The starting design was a 75-residue minibinder that lay across the helices of a HEAT repeat protein from Planctomycetota. All structures and effects described here were computed, and none was confirmed by experiment.

Target: MTVDQLVKELLSDEPTRRLTAADDLSRRGPEALPATAALVQACSDPALRDLCVGALEELGPPPTDQLPQLAELAKVKQLDVAYWAATLLGRAGSAAAAYAGVLEDLAGDASTPEAVRNRAAWALRKVRSN

Starting design: FDPISQAVYEEMRRRARNAGVPLRPKIVFYAARREIILAHGFDADDPELLARAERIAEIVMAERRAELRRRGLLQ

The binder's second helix made most of the contacts. Its Ile27 and Ala31 lay against target Asp50, with Ile27 also touching Leu51. Binder Lys26 and Arg33 formed salt bridges with target Glu58 and Glu57, and binder Tyr30 rested on both glutamates. Farther along, binder Arg34 paired with target Asp80, while Ile37 and Leu38 met target Tyr83. The loop before this helix set Val21 and Arg24 around target Asp23, and Arg15, in the first helix, paired with target Asp50.

Each candidate carried one or more mutations in the binder and was compared with the incumbent, the best design up to that point.

The first candidate, Y30K/I37F/L38I, was predicted to impair binding severely. The model could not place it reliably, so there were no new contacts to inspect. The mutations removed the ring lying on target Glu57 and Glu58 and reshaped both side chains facing target Tyr83. Lysine might seem a natural partner for glutamates, but its effect could not be separated from the other two changes.

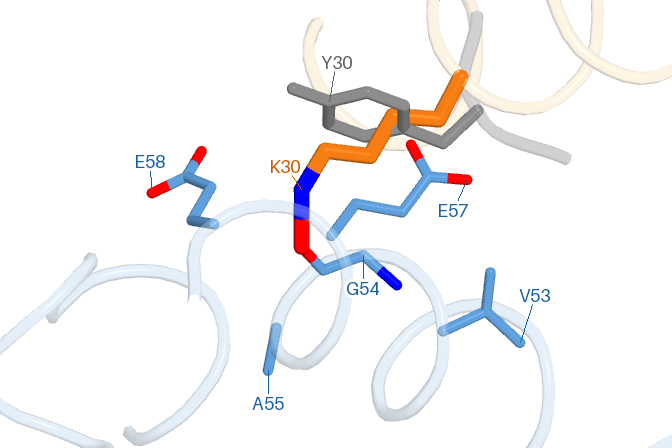
Y30K beside target Val53, Gly54, Ala55, Glu57 and Glu58, with the old side chain in gray, the new one in orange and target residues in blue. Here and below, any dashes link polar atoms that lie close in one sampled model; the discussion ignores those that don't recur across predictions.

With L38A, predicted affinity was far lower, and again no dependable pose emerged. Binder Leu38 had nestled against target Leu79 and Tyr83. Alanine keeps only a methyl group, probably too little to cover that hydrophobic patch.

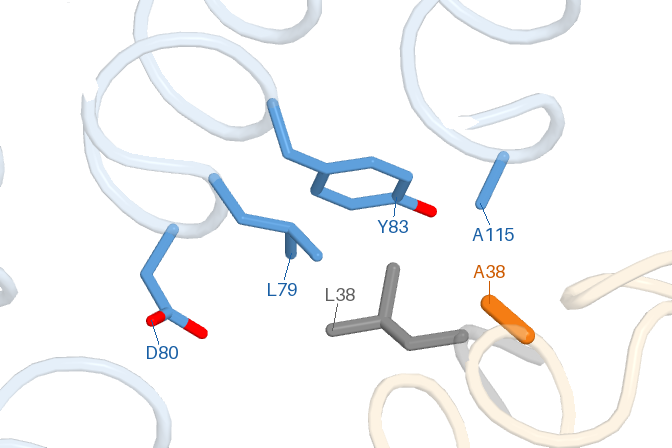
L38A, laid onto the earlier design's pose, with target Leu79, Asp80, Tyr83 and Ala115.

R24E was strongly disfavored by the calculation. In the binder's loop, Arg24 had formed a salt bridge with target Asp23 and a hydrogen bond with Ser26, while lying against the like-charged Arg27. Glutamate turned that apparent repulsion into a salt bridge with target Arg27, but the other contacts disappeared and the pose shifted. The new charge pair apparently could not replace what the long arginine had supplied.

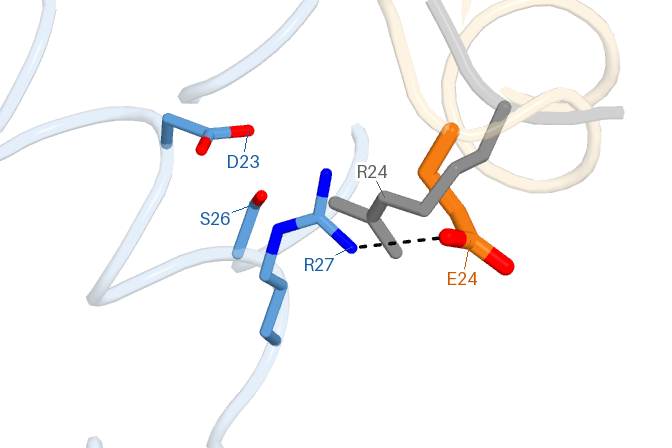
R24E with target Asp23, Ser26 and Arg27.

Predicted binding was sharply reduced by V21D, which left the binder without a trustworthy pose. Val21, in the same loop, had sat against target Leu19, Asp23 and Leu51. A carboxylate there would face two leucines and another negative charge, a likely mismatch on both grounds.

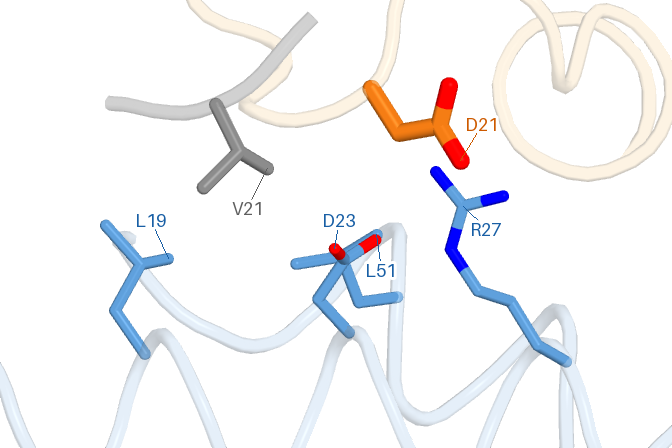
V21D, laid onto the earlier design's pose, with target Leu19, Asp23, Arg27 and Leu51.

L50D was predicted to improve binding, and this candidate became the incumbent. Position 50 lies in the binder's third helix, and neither leucine nor aspartate made lasting contact with the target. Exchanging a greasy side chain for a charged one may have affected the binder's own fold, but the contacts offered no explanation.

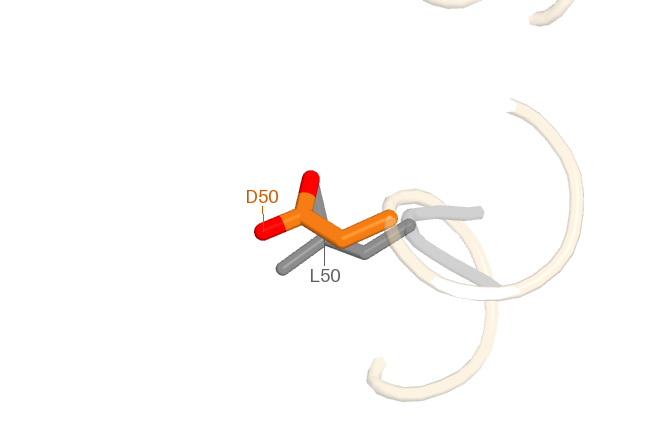
L50D, with no target residue close enough to be drawn.

The model rated I27W/R34Y/I37V as less likely to bind. Binder Trp27 left isoleucine's place on target Asp50 and Leu51 and lay against Ser26, Arg27 and Gly54 instead. Binder Tyr34 traded arginine's salt bridge with target Asp80 for a hydrogen bond and spread onto Tyr83 and Trp84, while Val37 still touched Tyr83.

Elsewhere, binder Glu35 paired with target Arg49, though binder Arg15 also drew near that positive charge. Binder Arg24 lost its hydrogen bond to target Ser26, and binder Leu38 came off target Tyr83. The larger rings may have disturbed the existing fit, but no single mutation could be blamed.

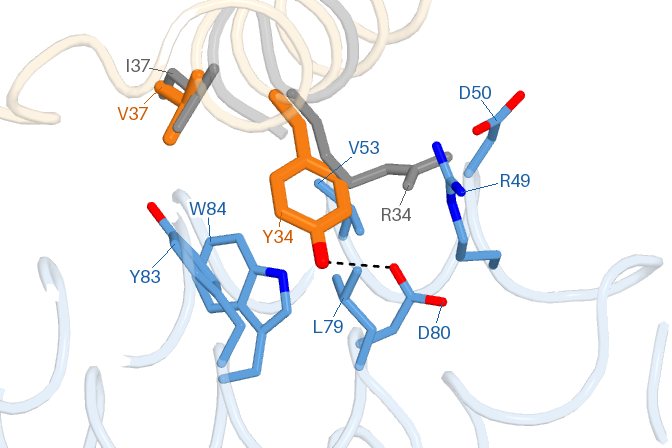
R34Y and I37V with target Arg49, Asp50, Val53, Leu79, Asp80, Tyr83 and Trp84.

Predicted affinity was higher for I36T/A39K/E58R, and all three mutations were carried forward alongside L50D. None of the original residues had steadily touched the target. Afterward, Thr36 in the binder's second helix and Arg58 in its third still did not, and Lys39 only grazed target Leu79. In the loop, binder Pro22 took over from Val21 against target Leu19, Asp23 and Leu51. The added positive charge might suit this acidic face of the target, but no new salt bridge supported that idea, and the credit belonged to the set.

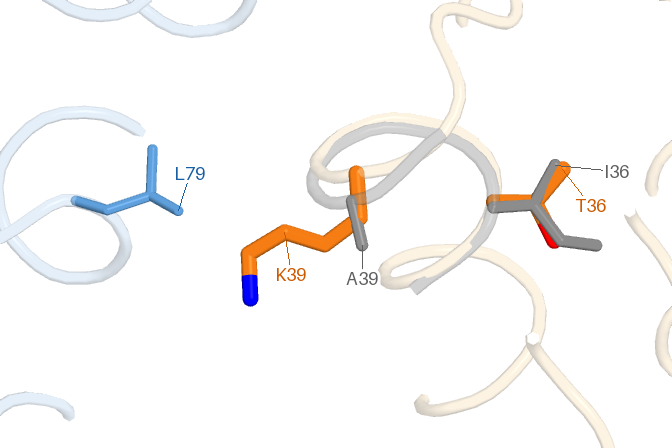
A39K and I36T with target Leu79.

R15T was predicted to impair binding. Arginine had reached from the binder's first helix to form a salt bridge with target Asp50, whereas the short, neutral threonine made no steady contact. Binder Pro22 also left its patch. Binder Arg34 regained a salt bridge with target Asp80, at the price of lying near target Arg49. The result suggested that a long, positive side chain at position 15 was useful.

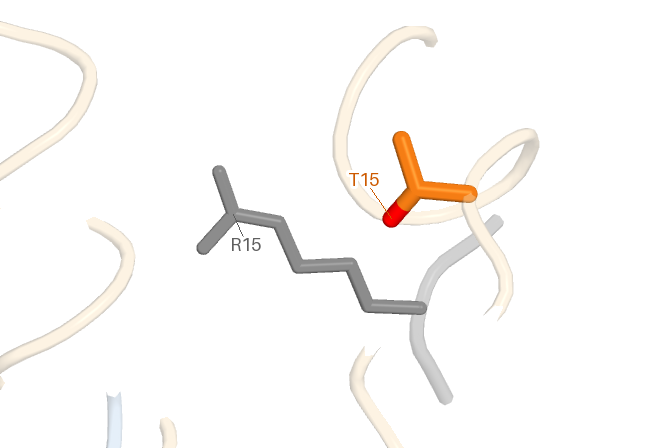
R15T, with the old binder laid onto the new pose and no target residue close enough to be drawn.

By the model, Y30R was much less likely to bind. Binder Tyr30 had rested on target Glu57 and Glu58 and hydrogen-bonded to the latter. Arginine formed salt bridges with both and added a hydrogen bond to the backbone of target Gly54. In the loop, binder Pro22 lost its contacts and Val21 recovered only target Leu19. The local chemistry looked attractive and did not account for so large a drop.

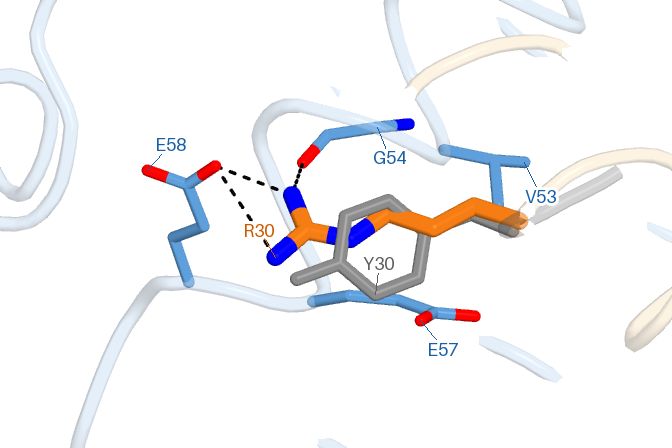
Y30R with target Val53, Gly54, Glu57 and Glu58.

Y30N left predicted binding about unchanged, so the incumbent stayed. The smaller asparagine touched target Glu57 but gave up tyrosine's packing and hydrogen bond with Glu58. Binder Val21 fully replaced Pro22 against target Leu19, Asp23 and Leu51. An aromatic ring thus seemed dispensable at position 30, where two neutral, polar residues had both fared better than arginine.

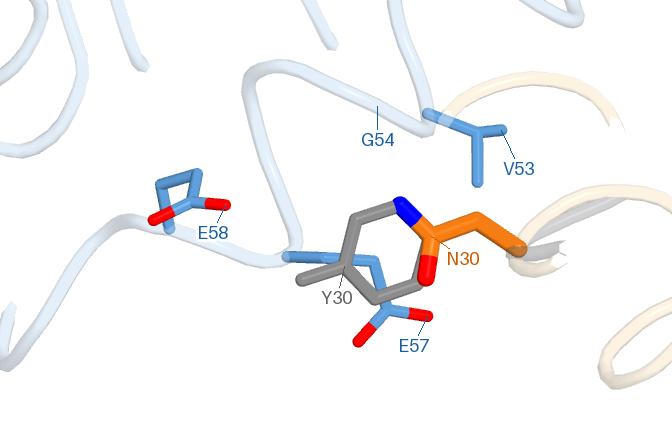
Y30N with target Val53, Gly54, Glu57 and Glu58.

The calculation favored F1M, which joined the mutations already kept. Neither phenylalanine nor methionine at the binder's N-terminus had steady contact with the target. Binder Val21 again replaced Pro22 on target Leu19, Asp23 and Leu51, but the same exchange had brought no gain with Y30N, so the contacts left this improvement unexplained.

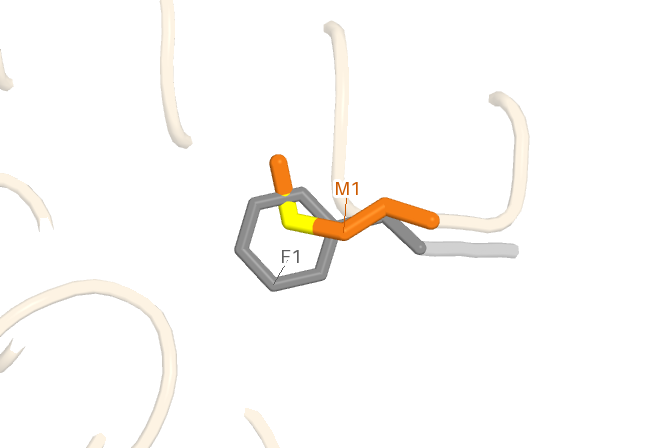
F1M, with no target residue close enough to be drawn.

For P22E/R34Q/R52A, predicted affinity was about level with the incumbent's, and the mutations were not kept. Binder Glu22 formed a salt bridge with target Arg27, where proline had by then no steady contact. Binder Arg34 had been only brushing target Trp84, whereas glutamine hydrogen-bonded to it and lay against Val53 and Tyr83 as well. Position 52, in the third helix, stayed out of the interface.

Binder Arg33 also paired with target Glu57 and binder Leu38 reached target Asp80, while binder Tyr30 lost its hydrogen bond to target Glu58. The added contacts may have been worth little, or their benefit may have been offset elsewhere.

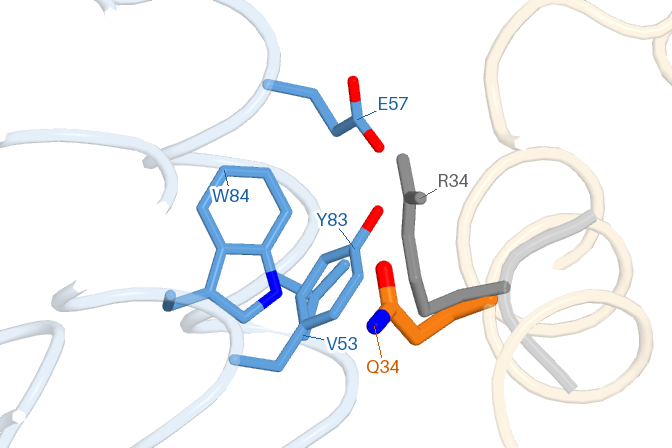
R34Q with target Val53, Glu57, Tyr83 and Trp84.

R24F/K26N/L38G greatly reduced predicted binding, and no reliable pose was found. Phenylalanine could not make binder Arg24's side-chain hydrogen bond to target Ser26, and asparagine lacked the charge with which binder Lys26 had held target Glu58. Glycine removed the side chain facing target Leu79 and Tyr83 and tends to destabilize helices. Given the L38A result, that change alone might have sufficed, though it was not isolated.

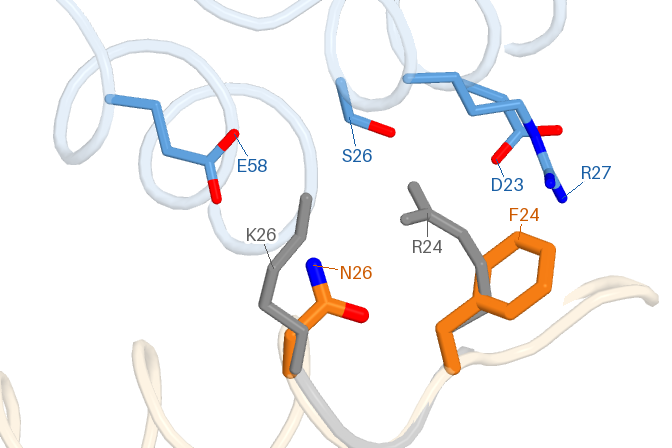
K26N and R24F, laid onto the earlier design's pose, with target Asp23, Ser26, Arg27 and Glu58.

A31Y made the binder far less likely to bind, according to the model, which could not settle on a placement. Ala31 had sat on the second helix directly against target Asp50. There was probably no room for a tyrosine ring at so close an approach.

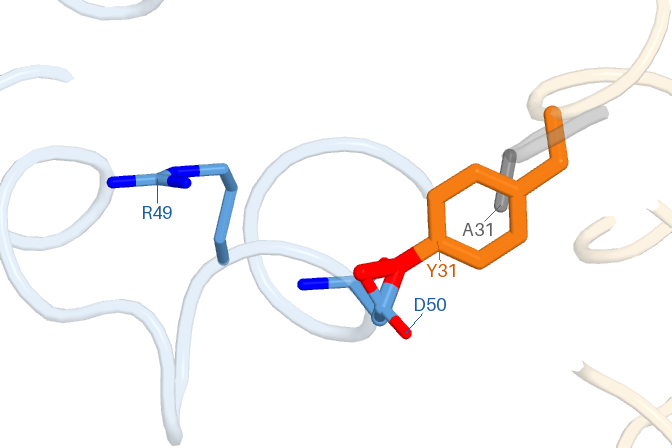
A31Y with target Arg49 and Asp50.

Predicted affinity fell steeply with L38M. Methionine kept leucine's contacts with target Leu79 and Tyr83 and extended to Ala115, and binder Arg24 and Arg33 gained salt bridges with target Asp23 and Glu57. Back in the loop, however, binder Val21 lost target Asp23 and Leu51, and binder Leu23 also lost its contact with Leu51. The longer, more flexible side chain may have changed how the whole binder sat. With alanine also disfavored, this site seemed to select for leucine's shape as well as its hydrophobicity.

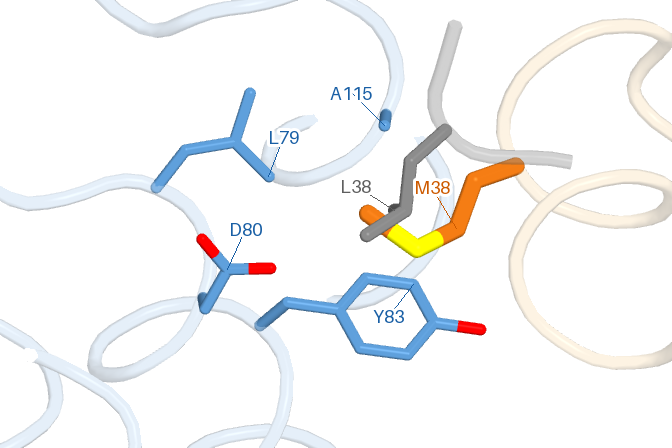
L38M with target Leu79, Asp80, Tyr83 and Ala115.

R15L/Y30R/R34Y was heavily disfavored by the calculation. Binder Leu15 only skimmed target Arg49 and Asp50, giving up arginine's salt bridge. Binder Arg30 paired with target Glu58 and hydrogen-bonded to the Gly54 backbone. Binder Tyr34, in place of a loosely engaged arginine, covered target Arg49, Val53, Asp80, Tyr83 and Trp84 and hydrogen-bonded to Asp80.

Salt bridges appeared at binder Arg24, Arg33 and Glu35, but binder Val21 and Leu23 came off target Leu51, and binder Lys26 no longer packed against target Glu58. The outcome agreed with the earlier single mutations at positions 15 and 30, leaving the effect of Tyr34 uncertain.

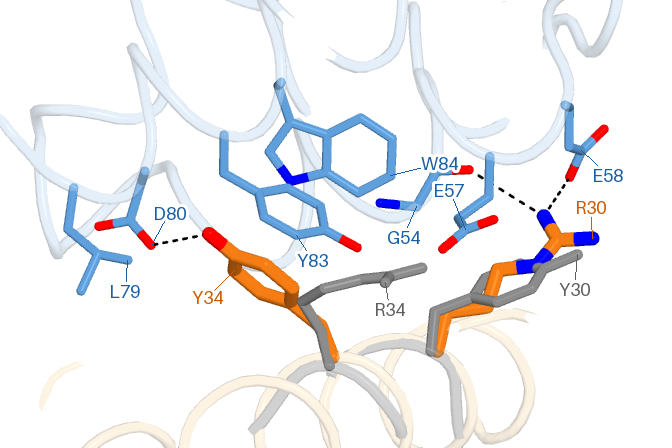
R34Y and Y30R with target Gly54, Glu57, Glu58, Leu79, Asp80, Tyr83 and Trp84.

The best design overall carried F1M/I36T/A39K/L50D/E58R. Its predicted binding was far better than the starting design's, and its interface was modelled with confidence.

Final design: MDPISQAVYEEMRRRARNAGVPLRPKIVFYAARRETILKHGFDADDPELDARAERIARIVMAERRAELRRRGLLQ

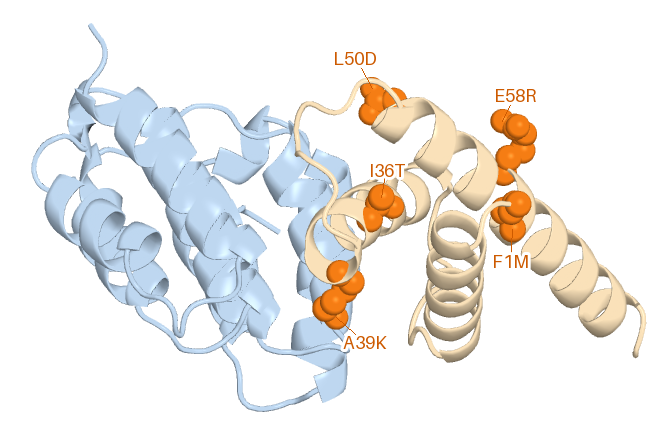
The whole final complex, with the target in pale blue, the binder in pale orange and the side chains that differ from the start as orange spheres.

Every retained mutation lay outside the main contacts, and the reasons for their benefit remained unclear. At the interface itself, the predictions favored keeping well-fitted nonpolar side chains: binder Leu38 on target Leu79 and Tyr83, a small Ala31 against target Asp50, and Val21 on target Leu19 and Leu51. Binder Leu23 and Ile27 also covered Leu51, though neither was tested alone. Around these, the predictions favored arginine at binder position 15 for target Asp50 and at position 24 beside target Ser26. Binder Lys26 kept its salt bridge with target Glu58 but was never changed in isolation. Position 30 accepted neutral tyrosine or asparagine, and position 34 appeared to tolerate glutamine.

The predictions argued against acidic residues at binder positions 21 and 24, a short neutral residue at 15, arginine at 30, bulk at 31, and either shortening or lengthening Leu38. On this target, they favored preserving the fit of the loop and second helix over adding salt bridges or larger side chains.